An arginine projected from a helix of the target, a UPF0033 domain-containing protein from Moraxella, offering both a charged tip and a long hydrocarbon stem. Around it lay a lysine and several leucines, with a cysteine–proline loop and an aspartate farther along the site.

Target sequence: MPHTLFDSVDTAEQSLLEQALTQAVATHGLDMATVSHFFDARHLPCPMPLLKAKLTLRLVADGHALYLIATDKNSQHDLVAFCQKNGHSVHAWQSGQDDAMLYHFLIFKSSSNQSQPKHFYKFYQA

Starting minibinder, 65 residues: SFEEIIARIFERISEEIKRELERMIEEIRRRGLENSPRGKAAILALKMMIDVVEVFQEWRRRQRQ

All structures and binding outcomes here were computed, and none was measured.

The binder met the target through its second helix. Its Leu44, Lys47, Met48 and Asp51 gathered around target Arg58, while its Val52, Val55, Phe56 and Trp59 covered the patch formed by target Cys46, Pro47, Leu50 and Leu51. Salt bridges ran from binder Asp51, Glu54 and Arg62.

Round 1 tried E54L, replacing the binder glutamate that paired with target Lys54. With this mutation, the binder was predicted to bind far less avidly than the starting design. It could no longer be placed reliably on the target. Leucine cannot answer a lysine's charge, so the missing salt bridge was the likely cause.

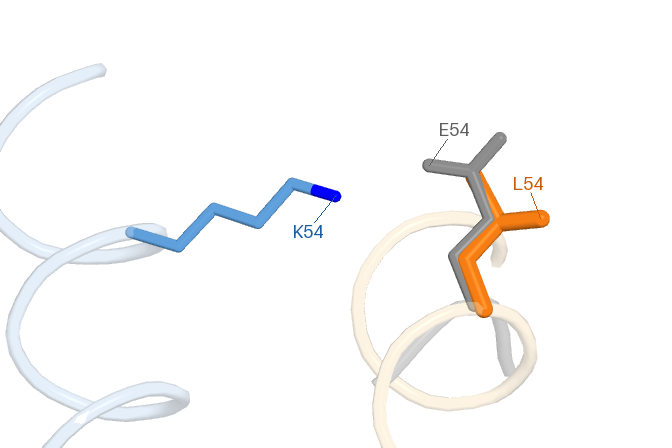
E54L beside target Lys54, with the old side chain in gray, the new one in orange and the target in blue. These views use one predicted model apiece and draw its polar contacts as dashes; the text follows the consensus of the predictions, so the two can differ.

Round 2 made E16R in the binder's first helix, where the glutamate had no lasting contact with the target. With it in place, the target was modelled as better engaged, and this variant became the current lead. Arg16 made no lasting contact either, and binder Asp51 lost its bridge to target Lys54, so the contacts did not explain the gain.

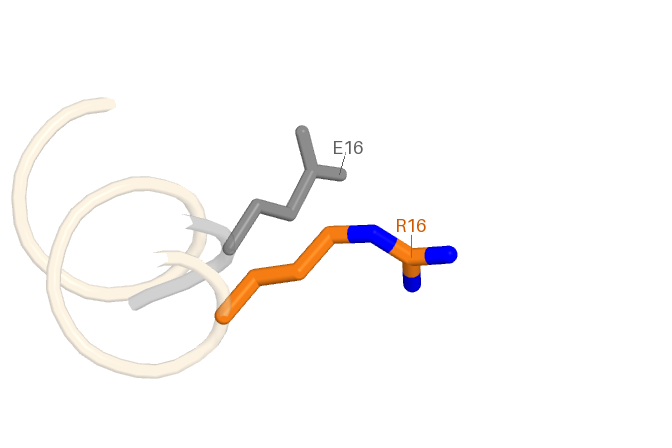
E16R, with no target residue near enough to draw.

Round 3 combined D51Q and R62K. Binder Asp51 had rested against target Lys54, Leu55 and Arg58, pairing with the arginine, and binder Arg62 had paired with target Asp78. The variant was expected to bind far worse than the current lead, and its position was uncertain. Neutralizing the aspartate or shortening the arginine could each have weakened a charge pair.

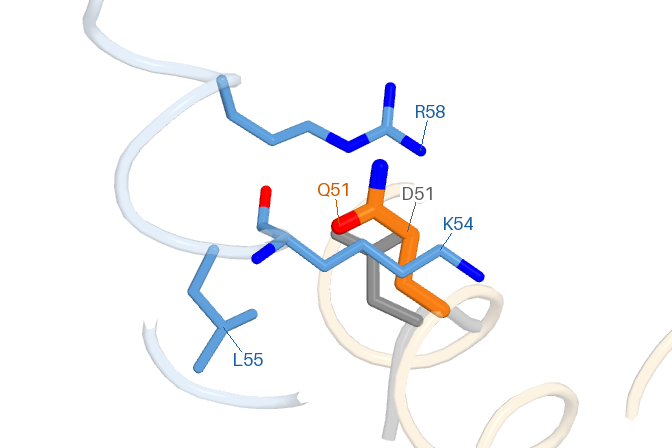
D51Q laid onto the earlier pose, with target Lys54, Leu55 and Arg58.

Round 4 tested F56W, enlarging the binder ring that lay on target Pro47. The prediction marked it as strongly affinity-reducing. Trp56 kept no stable contact, and binder Val52 came away from target Leu51. The larger indole probably did not fit where the phenyl ring had, disturbing the neighboring packing.

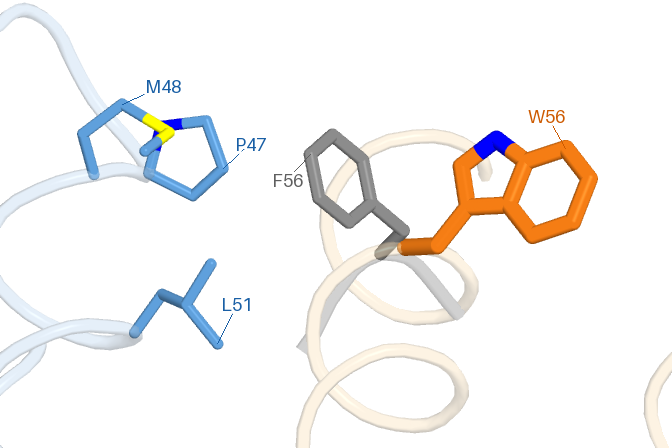
F56W with target Pro47, Met48 and Leu51.

Round 5 introduced M48Y where the binder's methionine nestled among target Leu55, Arg58 and Leu59. With tyrosine there, computed binding was much weaker, and no dependable arrangement emerged. A flexible methionine can follow an uneven nonpolar surface, which a rigid ring with a hydroxyl may have been unable to do.

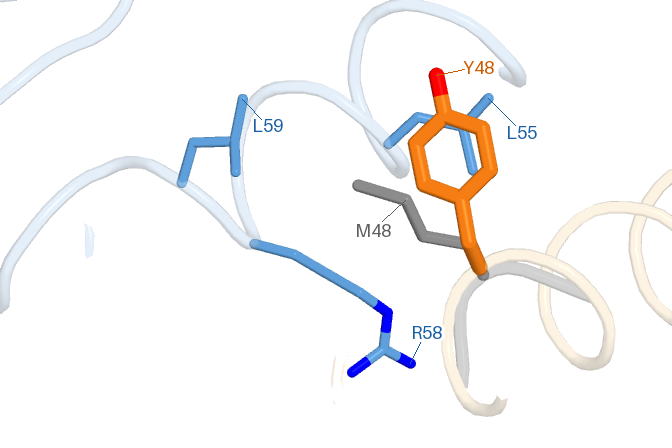
M48Y with target Leu55, Arg58 and Leu59.

Round 6 paired L44H with R62L. Binder Leu44 had leaned on target Arg58, and binder Arg62 had bridged to target Asp78. Predicted engagement fell far below that of the current lead, with no trustworthy placement. The variant made a nonpolar contact more polar and also removed a salt bridge, so either mutation could have been responsible.

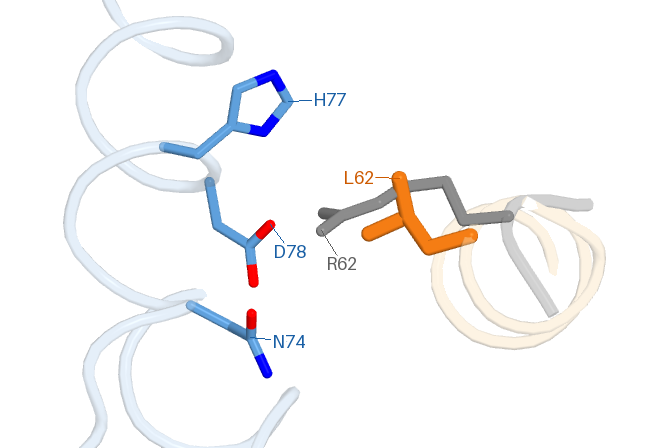
R62L laid onto the earlier pose, with target Asn74, His77 and Asp78.

Round 7 brought V55W and W59M. Binder Val55 had touched target Pro47 and Leu51, and binder Trp59 had covered target Cys46 and Pro47. This variant probably bound far worse, according to the calculation, which left its position unresolved. Crowding at the valine's site and loss of a broad ring over the loop were both plausible causes.

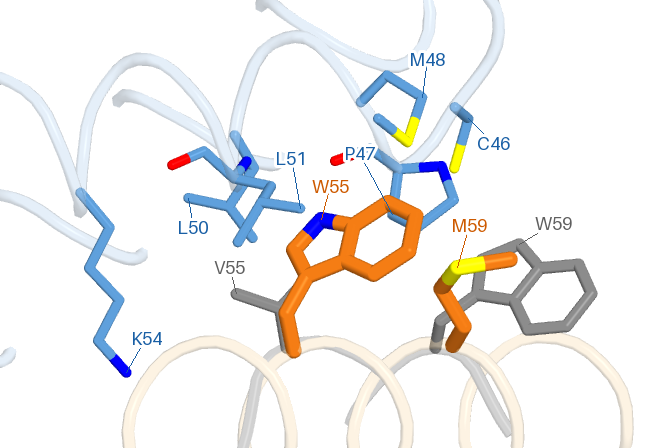
V55W and W59M laid onto the earlier pose, with target Cys46, Pro47, Met48, Leu50, Leu51 and Lys54.

Round 8 tried K47W and E54Y. Binder Lys47 had lain against the similarly charged target Arg58, while binder Glu54 paired with target Lys54. Together the mutations were predicted to cut affinity sharply. No reliable contacts could be read, but round 1 suggested that losing the glutamate might have been enough.

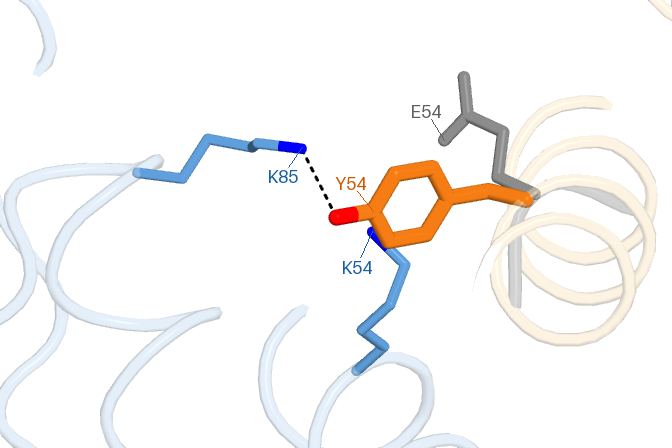
E54Y with target Lys54 and Lys85.

Round 9 combined E4R, at a first-helix position with no regular target contact, and K47L, at the binder lysine beside target Arg58. With both, the binder was expected to bind more avidly, and it became the current lead. Binder Arg4 stayed clear of the interface, while Leu47 rested on target Arg58. Leucine plausibly preserved the packing while removing repulsion between positive charges, although neither mutation was tested alone.

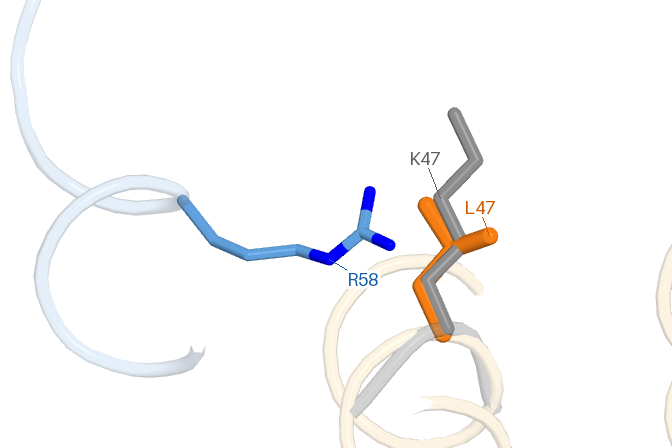
K47L beside target Arg58.

Round 10 made V52I and V55A. Binder Val52 had touched target Leu51, and in the current lead Val55 reached target Pro47, Leu50, Leu51 and Lys54. With these in place, modelled engagement was far poorer, and the binder found no convincing seat. Alanine may have left a hollow in the interface, or isoleucine's extra carbon may have crowded it.

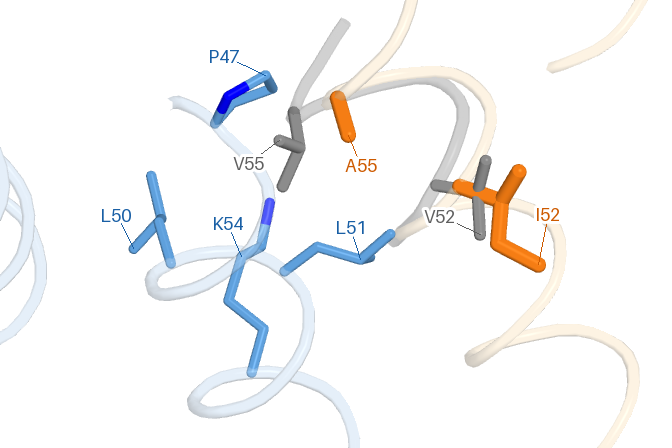
V55A and V52I with target Pro47, Leu50, Leu51 and Lys54.

Round 11 applied E20A and E22R to two first-helix glutamates, neither in sustained contact with the target. The variant was predicted to bind better and became the current lead. The new residues also stayed off the interface, leaving the gain unexplained by contacts. As in rounds 2 and 9, the binder had become more positive, so overall charge or interactions within its helices may have mattered.

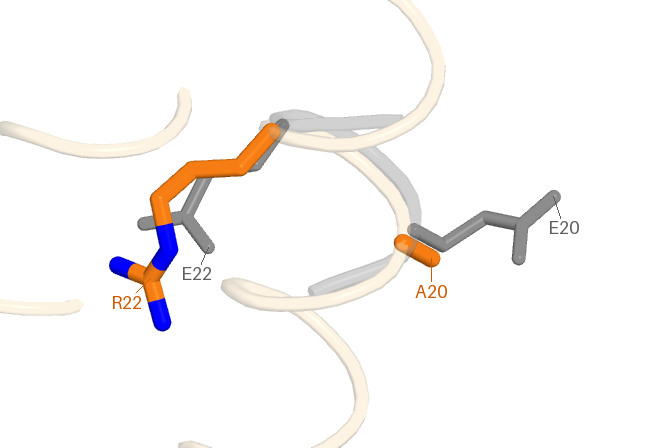
E20A and E22R, with no target residue close enough to show.

Round 12 tested R62Y alone, replacing the binder's partner for target Asp78. It was computed to be affinity-reducing. Tyr62 found no lasting contact and the binder shifted on the target, suggesting that the salt bridge had helped to position this end of the helix.

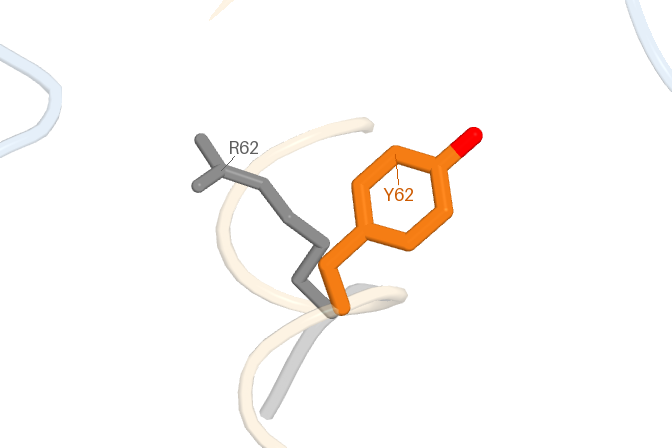
R62Y with the old binder laid onto the new pose and no target residue near enough to draw.

Round 13 trimmed two binder side chains with I28V and M49A, neither of which had consistently touched the target. The binder was expected to bind much as before, and the current lead was kept. The smaller residues made no regular contact either, which probably explained the tolerance.

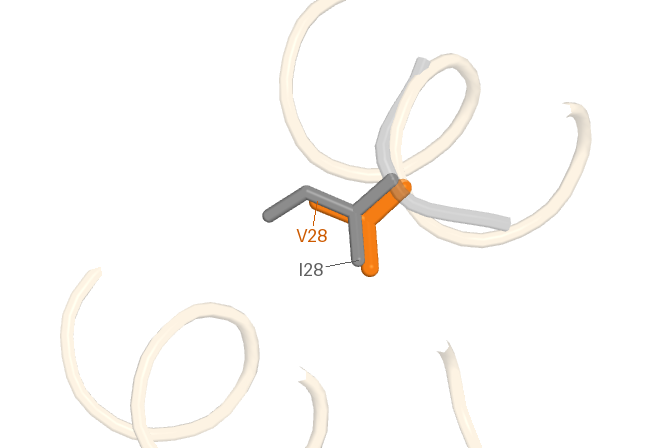
I28V, with no target residue within drawing range.

Round 14 joined M49A to L46N, both at second-helix positions outside the binder's contact face. The target was modelled as engaged about as well as by the current lead, which stayed unchanged. Neither new residue took up a contact, so lying on the binding helix apparently did not by itself make a position sensitive.

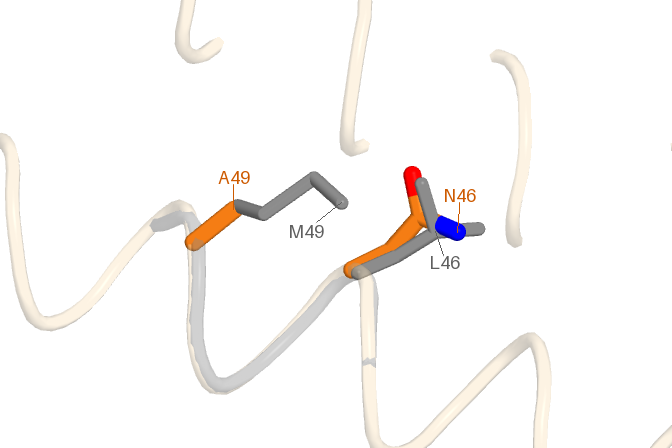
L46N and M49A with the old binder laid onto the new pose and no target residue close enough to show.

Round 15 tried A7L and R64N, near opposite ends of the binder chain and without stable target partners. Predicted binding was about equal, and the mutations were not retained. Both replacements remained out of contact, presumably leaving the interface undisturbed.

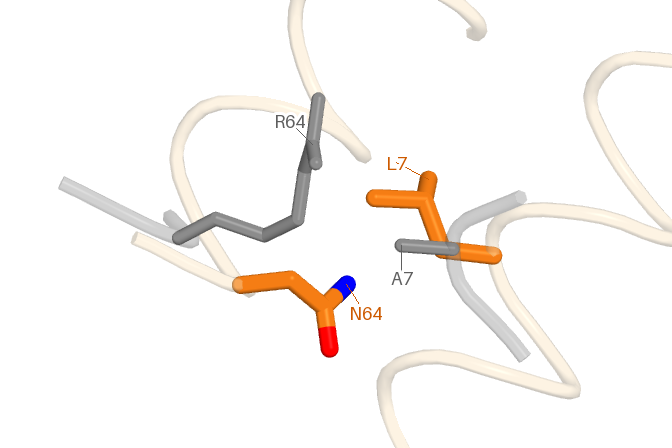
A7L and R64N, with no target residue near enough to appear.

Round 16 combined E54Y and R62K at the binder's bridges to target Lys54 and Asp78, respectively. The pair was predicted to be strongly affinity-reducing. Binder Lys62 preserved the bridge to target Asp78, while Tyr54 merely lay against target Lys54, which regained a bridge from binder Asp51. Loss of the glutamate was the likelier cause, given round 1, though a cost from R62K could not be excluded.

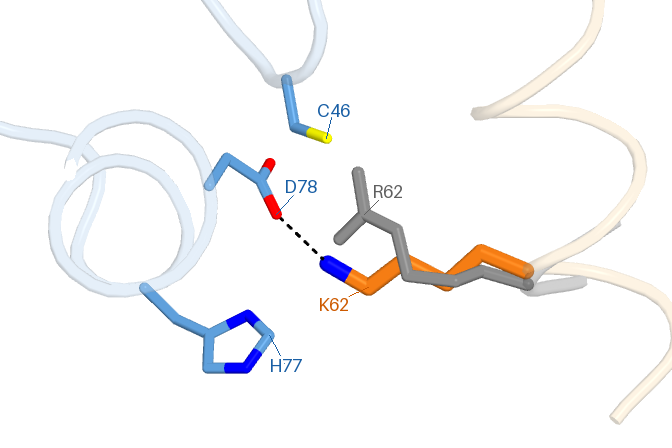
R62K with target Cys46, His77 and Asp78.

Round 17 introduced L47Y and E54W, where binder Leu47 had rested on target Arg58 and Glu54 had paired with target Lys54. With these rings, the binder was computed to bind far less avidly, and its placement was unclear. Again the lysine had lost an acidic partner, and the added bulk may have compounded that.

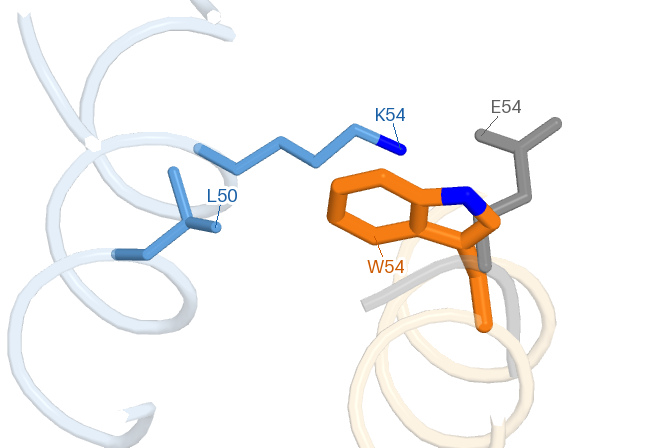
E54W with target Leu50 and Lys54.

Round 18 made L44E and L47E, replacing both binder leucines that lay against target Arg58. Predicted engagement was far worse than for the current lead, and no credible complex formed. Acids beside an arginine can look attractive, but these positions probably served to cover its hydrocarbon stem, and binder Asp51 already answered its charge.

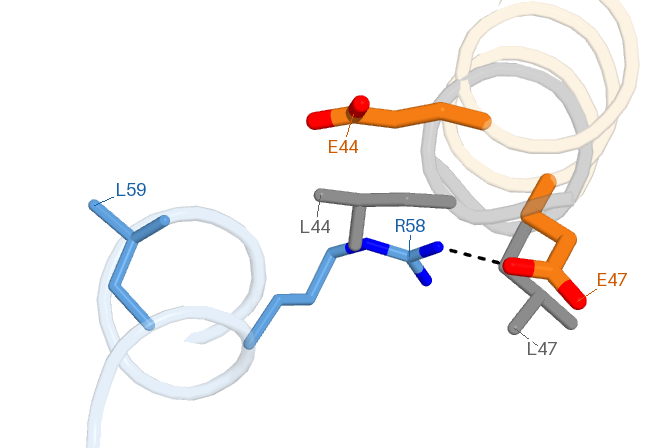
L47E and L44E with target Arg58 and Leu59.

The best design overall was the lead from round 11, carrying E4R, E16R, E20A, E22R and K47L. It was predicted to bind far better than the starting design, with a confidently modelled interface.

Final sequence: SFERIIARIFERISERIKRALRRMIEEIRRRGLENSPRGKAAILALLMMIDVVEVFQEWRRRQRQ

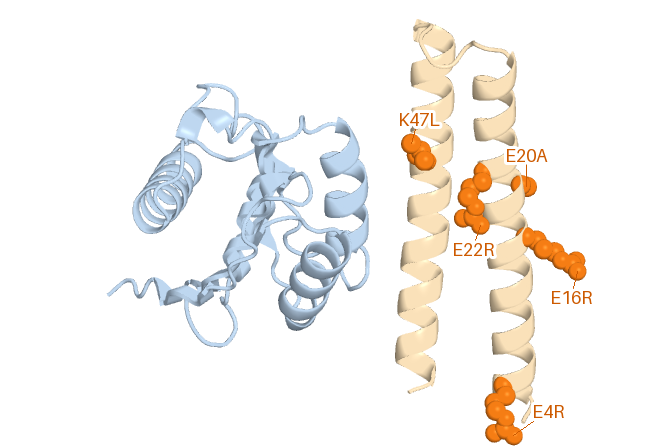
The whole final complex, with the target in pale blue, the binder in pale orange and the side chains that differ from the start as orange spheres.

For this target, the predictions favored a helix with a closely fitted nonpolar face and well-placed charges. Those charges were binder Glu54 for target Lys54, Arg62 for target Asp78 and Asp51 for target Arg58, with single mutations supporting the first two. Around target Arg58, they favored leucines at binder positions 44 and 47 and a flexible Met48 that also reached target Leu55 and Leu59. Over the target's proline loop and adjoining leucines, they favored compact valines at binder positions 52 and 55, together with Phe56 and Trp59. Among these nonpolar residues, only Met48 and Phe56 were tested individually.

The predictions argued against removing the charge partners, putting bulkier rings at binder positions 48 or 56, or making both 44 and 47 acidic. Away from the interface the binder tolerated change, and a less acidic, more arginine-rich first helix was favored for reasons the contacts did not reveal.